# Mutating a minibinder against a PqqD family protein

The target is a PqqD family protein from Hyphomicrobiales.

Target sequence: MSVGEDFANSVYSLSEQTSLQALGEDEGGVLLKLESGEIYTINDTACAFLANLDGHRNVRDCIGPILADFDVDEATLLSDLEELVVELEAESLVTKS

Starting binder sequence: PKKKYEKLVFEYLEDISEEDRAELISIFRYYKKLKLIADGGDDEEEDNEDIEKLLEELEEQLKELLKSIASRARSSSSSSR

Modelled complex:
């Protein structure tokens, strides 16, 4: 069951009620659900990815800056992102377009 | 040189006071409202500059509050649980 290519070609955005706040360079960030007040902490790499989601570009296009800035190969990053996005969707923090 | 990669993580923050939660929601709502105004582009001159200044001030307040909340939550939560 390979979903890696389908995932990389998928388009995501932050959910309408979700707000992302970067805490500064190398300090990660926070996701806030405005209606429930639920808060999630995220690390630096996750914050960089979520900040690039625009609802228009697919995942593969969103990760270029991350590949340039972090010591990770594309295959590893996509695999880790797919795991992350499954969890984020379960919490309604991101939506697939 | 590239930054060291760490696997992406997100964690629900359970140990937050109702006061802190309410303050965050209030700040985020105001910030999002101002951001929409700034992105709308109708007010180009002095109004936009004032709004951008307010956004910077709110962002710093939000970062400081969030850092404090995250630090308290990590200190209060047991690593054995």
């Amino acid at each position: 069951m390979s979903v890696g290519e389908d995932f990389a070609n998928s388009v995501y955005s932050l959910s309408e009620q979700t707000s992302l706040q970067a805490l500064g360079e190398d300090e990660g960030g926070v996701l806030l659900k405005l209606e429930s007040g639920e808060i999630y902490t995220i690390n630096d790499t996750a914050c960089a990815f979520l900040a690039n989601l625009d609802g228009h570009r697919n995942v593969r296009d969103c990760i270029g800056p991350i590949l340039a800035d972090f010591d990770v190969d594309e295959a590893t990053l996509l695999s880790d992102l797919e795991e992350l996005v499954v969890e984020l969707e379960a919490e309604s923090l991101v939506t697939k377009s | 040189p590239k930054k060291k990669y760490e696997k992406l993580v997100f964690e629900y923050l359970e140990d937050i006071s109702e006061e802190d939660r309410a303050e965050l929601i209030s700040i985020f709502r105001y910030y999002k409202k101002l951001k929409l105004i700034a992105d709308g582009g109708d007010d180009e001159e002095e109004d936009n500059e004032d709004i951008e200044k307010l956004l910077e001030e709110l962002e710093e307040q939000l970062k400081e509050l969030l850092k404090s909340i995250a630090s308290r939550a990590r200190s209060s939560s047991s690593s054995s649980r």

Every structure and binding effect described here is predicted by computation, not measured.

## Lys63Arg + Ala70Met + Arg81Gln

What Lys63Arg + Ala70Met + Arg81Gln produces is tighter predicted binding than the starting design. In the binder's second helix, Met70 reaches the target's Leu23 and Thr41, where alanine had no lasting contact. Arg63 rests on Leu23 as lysine did, and binder position 81 stays off the interface. The added nonpolar contact is a plausible cause, though no mutation is tested alone. This candidate becomes the baseline, the best design so far, on which further mutations are made.

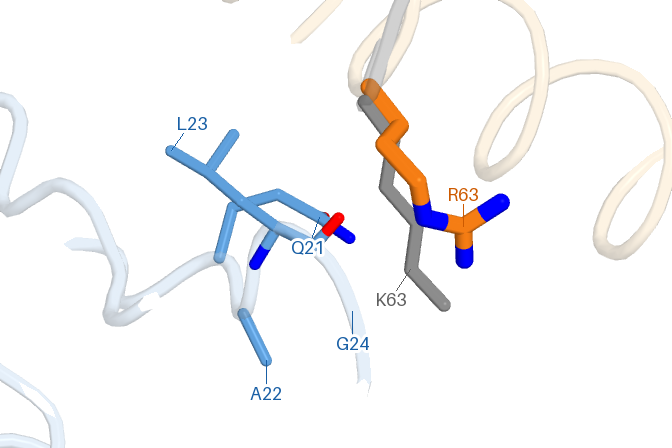
Lys63Arg near the target's Gln21, Ala22, Leu23 and Gly24, with the old side chain gray, the new one orange and target residues blue. Dashes in these pictures mark polar contacts in a single prediction; a bond that most other predictions lack is treated as absent in the text.

## Tyr5Leu + Lys7Glu + Leu8Lys

With Tyr5Leu + Lys7Glu + Leu8Lys in place, the binder is predicted to underperform the baseline. In its N-terminal loop, Tyr5 lay against the target's Thr45, Phe70, Val72 and Leu77 and hydrogen-bonded to Asp80; leucine keeps only Thr45. Glu7 gives up lysine's salt bridge to target Glu83, and Lys8 leaves the largely nonpolar patch around target Ala46, Leu81 and Leu84. Any of these losses could contribute, and the baseline stands.

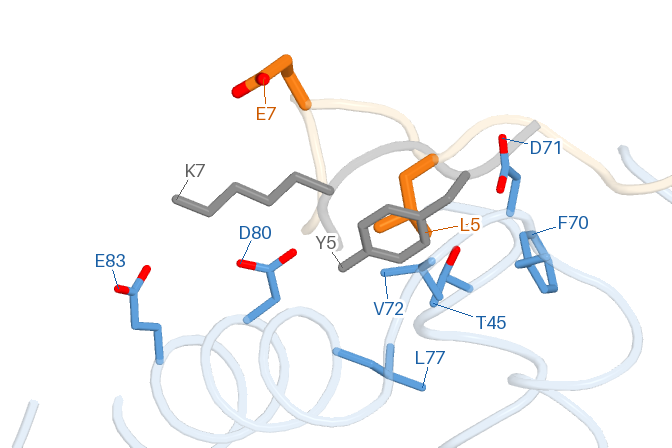
Tyr5Leu and Lys7Glu with the target's Thr45, Phe70, Asp71, Val72, Leu77, Asp80 and Glu83.

## Arg63Lys + Leu66Phe

The predicted binding call for Arg63Lys + Leu66Phe is essentially no change. Binder position 63 touches target Leu23 with either basic side chain. Phe66 keeps leucine's contacts with the target's Leu23 and Val30 and trades Gln21 for Ile39, suggesting room for a larger hydrophobic group. Neither mutation is kept.

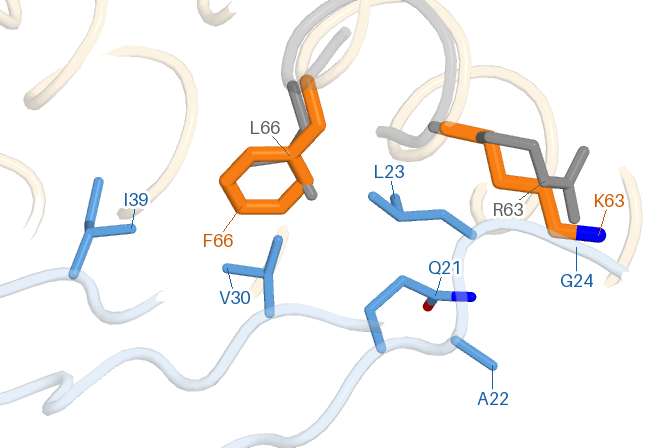
Leu66Phe and Arg63Lys with the target's Gln21, Ala22, Leu23, Gly24, Val30 and Ile39.

## Phe10Asp + Leu24Glu

Change: Phe10Asp + Leu24Glu. Predicted effect on the binder's hold: far looser. In the baseline, strand residue Phe10 sits among the target's Tyr40, Leu84, Glu87, Leu88, Glu91 and Leu93, while Leu24, in the first helix, covers target Ile39. The candidate has no reliable modelled placement, so its contacts are unknown. Burying carboxylates at these sites is probably costly, and the pair is discarded.

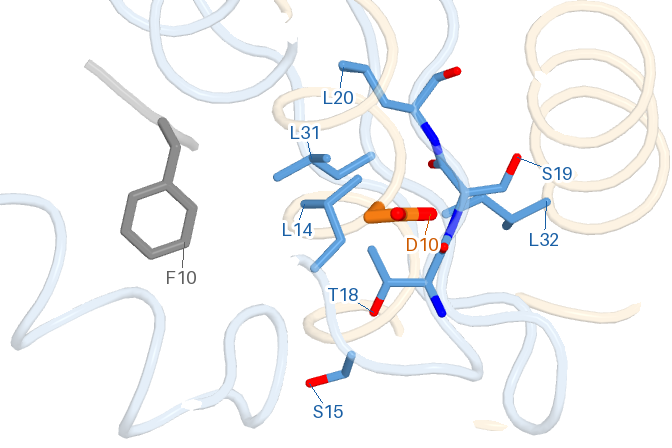
Phe10Asp, with the variant laid onto the earlier design's pose and the target's Leu14, Ser15, Thr18, Ser19, Leu20, Leu31 and Leu32 drawn.

## Val9Tyr + Glu11Leu

The mutant Val9Tyr + Glu11Leu leaves predicted binding about where it was. Binder positions 9 and 11 still hydrogen-bond through their backbones to the target's Asn43 and Thr41, respectively. Such bonds need no particular side chain, which may explain the tolerance. The baseline is retained.

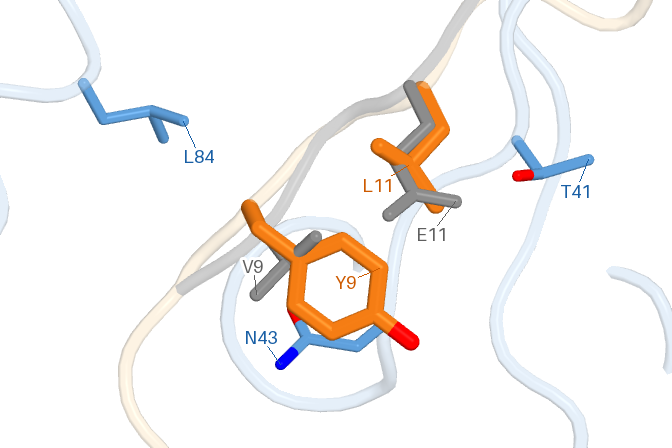
Val9Tyr and Glu11Leu with the target's Thr41, Asn43 and Leu84.

## Lys7Tyr + Leu13Pro

For Lys7Tyr + Leu13Pro, the predicted call is worse. Binder Tyr7 replaces the salt bridge to target Glu83 with a hydrogen bond. Pro13, just past the binder's strand, touches target Ile39 and Thr41 but loses the backbone bond to Ile39, as expected of a residue without an amide hydrogen. Binder Met70 also slips off target Leu23. Either mutation could be responsible, and both are dropped.

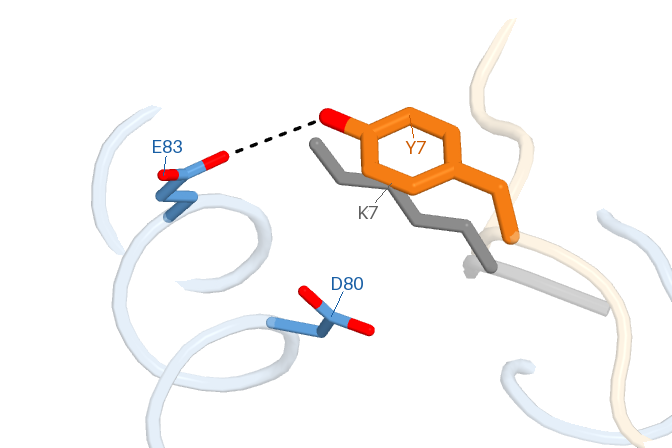
Lys7Tyr with the target's Asp80 and Glu83.

## Lys3Gln + Glu6Ser + Phe10Lys

Lys3Gln + Glu6Ser + Phe10Lys produces much weaker predicted binding. Binder Gln3 loses the salt bridge to target Asp26 and the backbone bonds to Asp69 and Asp71, while Ser6 loses the backbone bond to target Thr45. Lys10 stays on the target's Tyr40 and pairs with Glu91 but abandons Leu84, Leu88 and Leu93. The new ion pair apparently cannot offset a loosened loop and lost hydrophobic burial. The baseline stays.

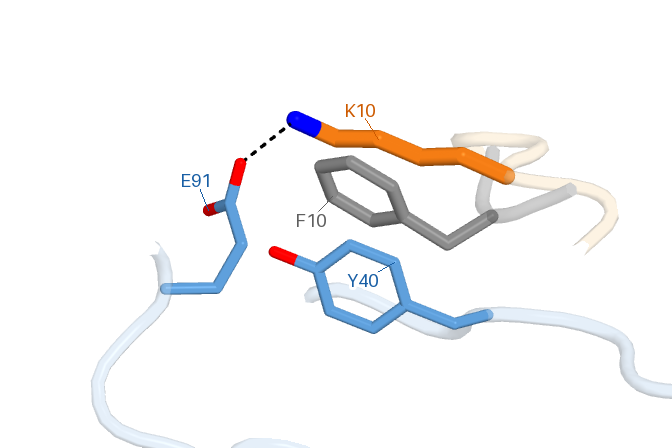
Phe10Lys with the target's Tyr40 and Glu91, the old binder laid onto the new pose.

## Lys3Arg + Phe10Tyr

With Lys3Arg + Phe10Tyr in place, the binder roughly matches the baseline in predicted binding. Arg3 keeps lysine's contacts and adds a salt bridge to target Asp44. Tyr10 fills most of phenylalanine's site, missing only target Leu93. Preserving the positive charge and the aromatic ring seems sufficient, but offers no gain to carry forward.

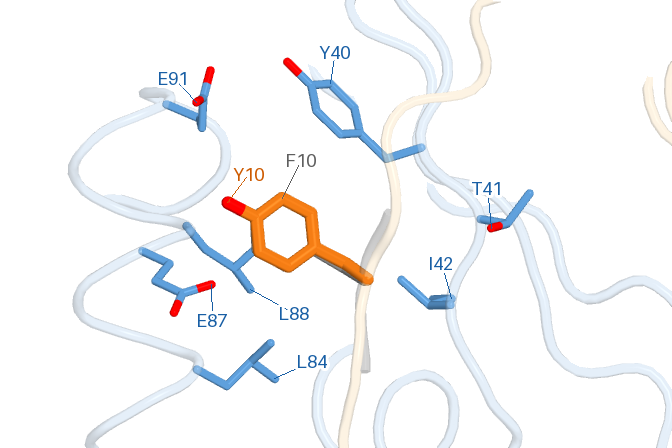
Phe10Tyr with the target's Tyr40, Thr41, Ile42, Leu84, Glu87, Leu88 and Glu91.

## Glu11Asn + Lys32Trp

The computed binding call for Glu11Asn + Lys32Trp is no real change. Binder Asn11 maintains the backbone pairing with target Thr41. In the first helix, Trp32 only grazes the target's Glu16 and Gln17, whereas lysine bonded to the Glu16 backbone and touched Leu34. Those lysine contacts appear dispensable. The baseline is unchanged.

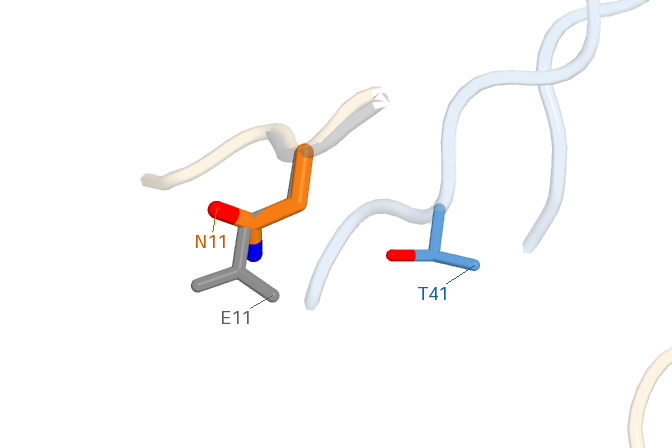
Glu11Asn with the target's Thr41.

## Tyr5Leu + Leu13Ala + Arg21Glu

Change: Tyr5Leu + Leu13Ala + Arg21Glu. Modelled effect on the binder's hold: looser. Binder Leu5 reaches the target's Thr45, Phe70 and Val72 this time, but not Leu77, and has no hydroxyl for Asp80. Ala13 still engages target Ile39, while Glu21 loses arginine's hydrogen bond to the target's Gly37 backbone. Binder Lys7 also parts from target Asp80 and Glu83. The lost polar bonds may matter together, and the candidate is set aside.

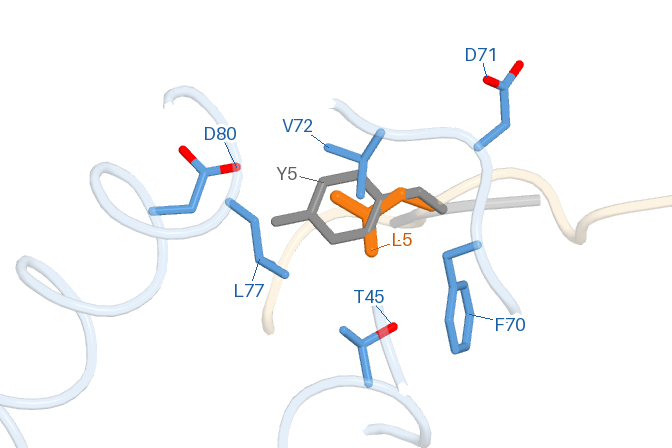
Tyr5Leu with the target's Thr45, Phe70, Asp71, Val72, Leu77 and Asp80.

## Val9Ile + Ile16Gln

In the mutant Val9Ile + Ile16Gln, predicted binding is greatly diminished. No trustworthy bound arrangement emerges. Previously, binder Val9 bonded to target Asn43, and Ile16, in the loop before the first helix, lay on target Ile39. Since position 9 accepted tyrosine, the polar glutamine is the likelier culprit, though this remains an inference. Neither mutation is adopted.

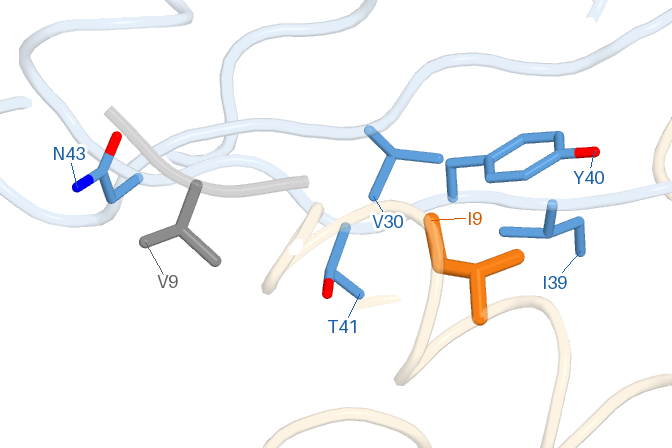
Val9Ile, with the variant laid onto the earlier design's pose and the target's Val30, Ile39, Tyr40, Thr41 and Asn43 drawn.

## Lys4Trp + Tyr5Val + Ile25Tyr

Lys4Trp + Tyr5Val + Ile25Tyr is predicted to bind worse. Binder Trp4, replacing a lysine that hardly met the target, takes over Tyr5's site, including the hydrogen bond to target Asp80. Val5 is left with glancing contacts, and binder Lys2 shifts its bonds. Tyr25 moves from isoleucine's spot on target Gly37 to Leu34 and Glu35. Refilling the aromatic site from a neighboring position may strain the loop. The baseline holds.

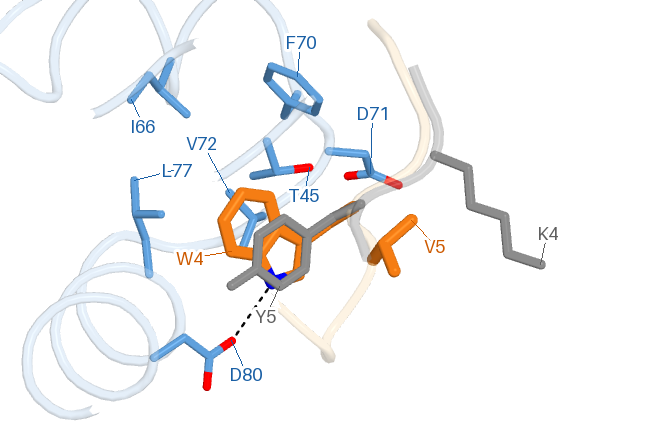
Lys4Trp and Tyr5Val with the target's Thr45, Ile66, Phe70, Asp71, Val72, Leu77 and Asp80.

## Leu24Met + Glu59Ser

What Leu24Met + Glu59Ser produces is virtually unaltered predicted binding. Binder Met24 keeps target Ile39 covered and extends to Leu32, suiting this nonpolar surface. Ser59 hydrogen-bonds to target Gln21, which glutamate only brushed in the baseline. The extra contacts bring no clear benefit, and the mutations are not kept.

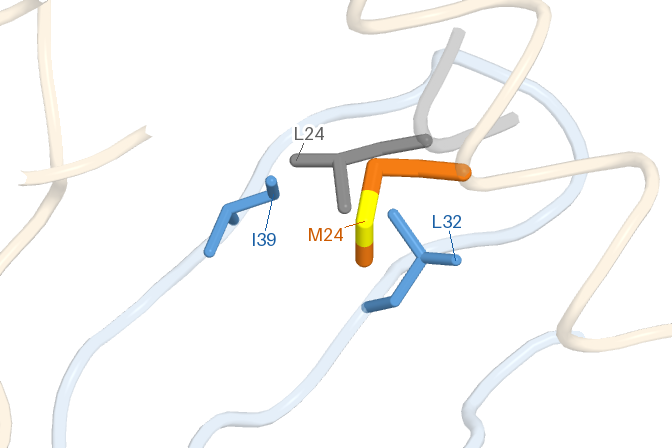
Leu24Met with the target's Leu32 and Ile39.

## Ile16Val + Phe28Val

With Ile16Val + Phe28Val in place, the binder is predicted to outperform the baseline. Val16 still touches target Ile39. Val28, in the first helix, keeps the target's Leu32 and Leu34 while releasing the polar Ser19 and Gln21. Binder Leu24 gains target Leu32, and binder Leu62 eases off Gln21. Smaller side chains may let the helix seat better, though the contacts do not establish this. The candidate becomes the baseline.

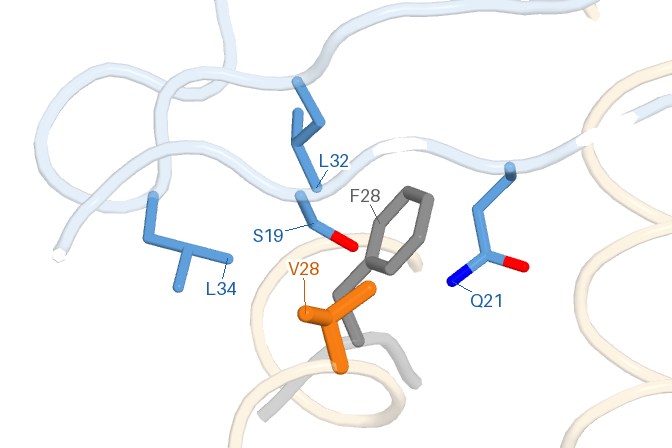
Phe28Val with the target's Ser19, Gln21, Leu32 and Leu34.

## Leu8Pro + Ser71Arg

The predicted binding call for Leu8Pro + Ser71Arg is a gain. Binder Pro8 meets the same target residues as leucine: Thr45, Ala46, Asp80, Leu81 and Leu84. Position 71, in the second helix, has no persistent target contact before or after. Contacts therefore do not explain the improvement, although proline might stiffen the loop in its bound shape. Both mutations enter the baseline.

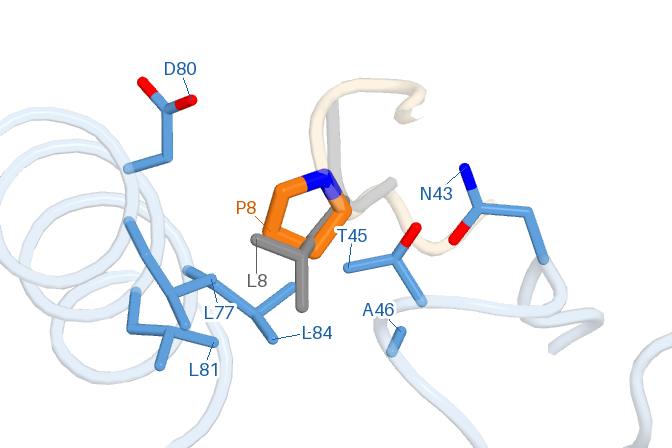
Leu8Pro with the target's Asn43, Thr45, Ala46, Leu77, Asp80, Leu81 and Leu84.

## Val9Ser + Tyr12Leu

Change: Val9Ser + Tyr12Leu. Predicted effect on the binder's hold: neither clearly tighter nor looser. Binder Ser9 retains the backbone bonds to target Asn43 and swaps valine's packing for a side-chain hydrogen bond. Leu12 lies on the target's Glu38 and Tyr40 as tyrosine did, so a ring seems unnecessary there. The baseline remains.

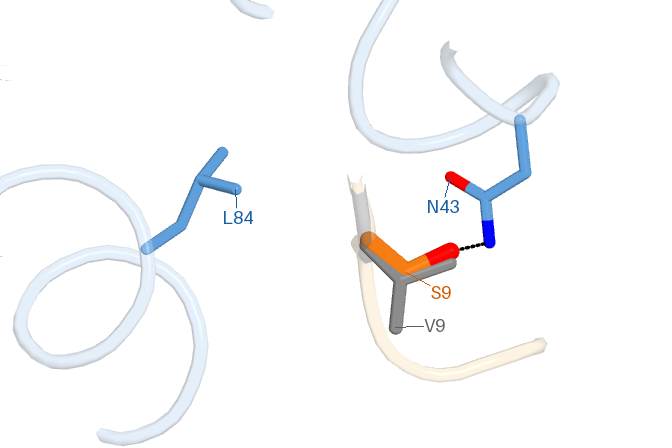
Val9Ser with the target's Asn43 and Leu84.

## Leu62Ala + Leu66Arg

The mutant Leu62Ala + Leu66Arg shows sharply diminished binding in the prediction. Binder Ala62 loses an already faint contact with target Gln21. Arg66 hydrogen-bonds to the target's Ser19 and still touches Gln21 and Val30, but leaves Leu23. A charge probably suits this nonpolar site poorly, although shrinking Leu62 could also disturb the binder's own packing. The pair is rejected.

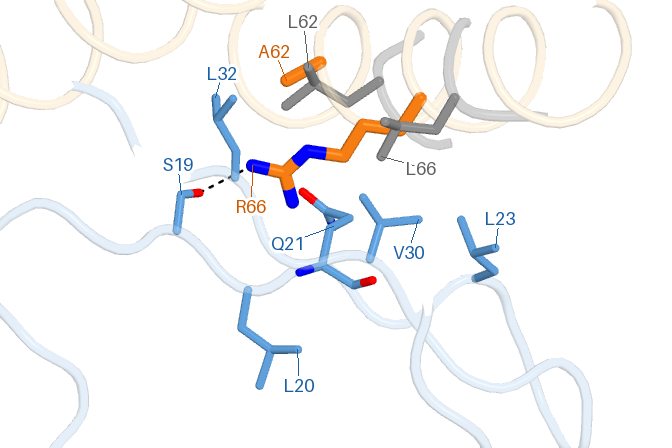
Leu66Arg and Leu62Ala with the target's Ser19, Leu20, Gln21, Leu23, Val30 and Leu32.

## Pro8Phe + Leu66Ile + Lys67Glu

For Pro8Phe + Leu66Ile + Lys67Glu, the computed call is little difference. Binder Phe8 covers proline's patch and adds target Leu77, and Ile66 reproduces leucine's contacts. Glu67 leaves target Leu23 and turns the salt bridge with Glu27 into a meeting of like charges. Either that bridge matters little or added packing compensates. The baseline is kept.

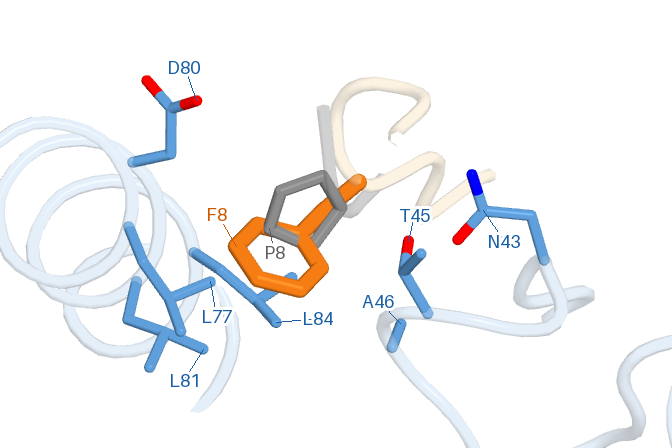
Pro8Phe with the target's Asn43, Thr45, Ala46, Leu77, Asp80, Leu81 and Leu84.

## Leu13Tyr + Leu24Asn

Leu13Tyr + Leu24Asn produces far weaker predicted binding. Binder Tyr13 preserves leucine's interactions with target Ile39 and adds Thr41. Asn24 keeps target Leu32 but loses Ile39, and binder Arg21 loses its bond to target Gly37. Given the outcomes with glutamate and methionine, polarity at position 24 is the likelier cause, though tyrosine is not cleared. Both mutations are dropped.

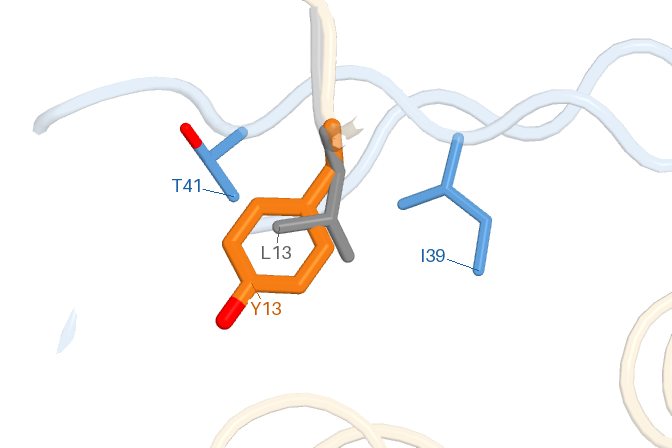
Leu13Tyr with the target's Ile39 and Thr41.

## The best design

The best design carries Leu8Pro + Ile16Val + Phe28Val + Lys63Arg + Ala70Met + Ser71Arg + Arg81Gln. It is predicted to bind far better than the starting design, with a confidently modelled interface.

Final binder sequence: PKKKYEKPVFEYLEDVSEEDRAELISIVRYYKKLKLIADGGDDEEEDNEDIEKLLEELEEQLRELLKSIMRRARSSSSSSQ

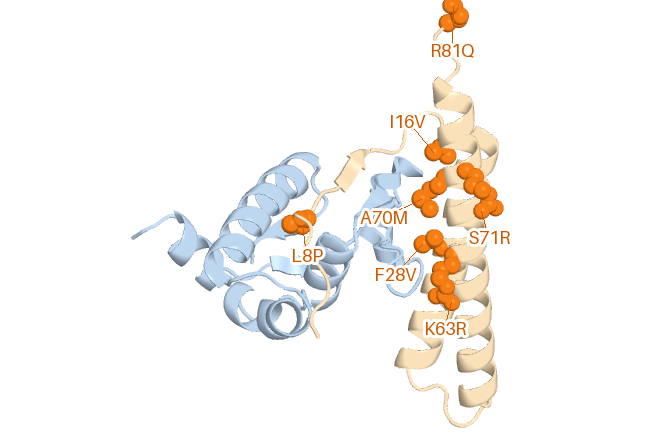
The whole final complex, with the target pale blue, the binder pale orange and side chains that differ from the start as orange spheres.

## What this target wants from a binder

The predictions favor an extended binder segment whose backbone pairs with the target's Ile39, Thr41 and Asn43, leaving latitude in the side chains at binder positions 9, 11 and 12. They favor an aromatic residue at 10, tyrosine at 5, a nonpolar residue at 8 and leucine at 13. Positive charges at 3 and 7 complement the target's Asp26 and Glu83.

Across the target's Leu23, Val30, Leu32, Leu34 and Ile39, the predictions favor hydrophobic residues at binder positions 16, 24, 28, 66 and 70, with valine sufficient at 16 and 28. They argue against charges at 8, 10 and 66, polar or charged residues at 16 and 24, and proline at 13. Because every mutation is tested in combination, these preferences are inferences, firmest where several candidates agree, as at positions 5, 10 and 24.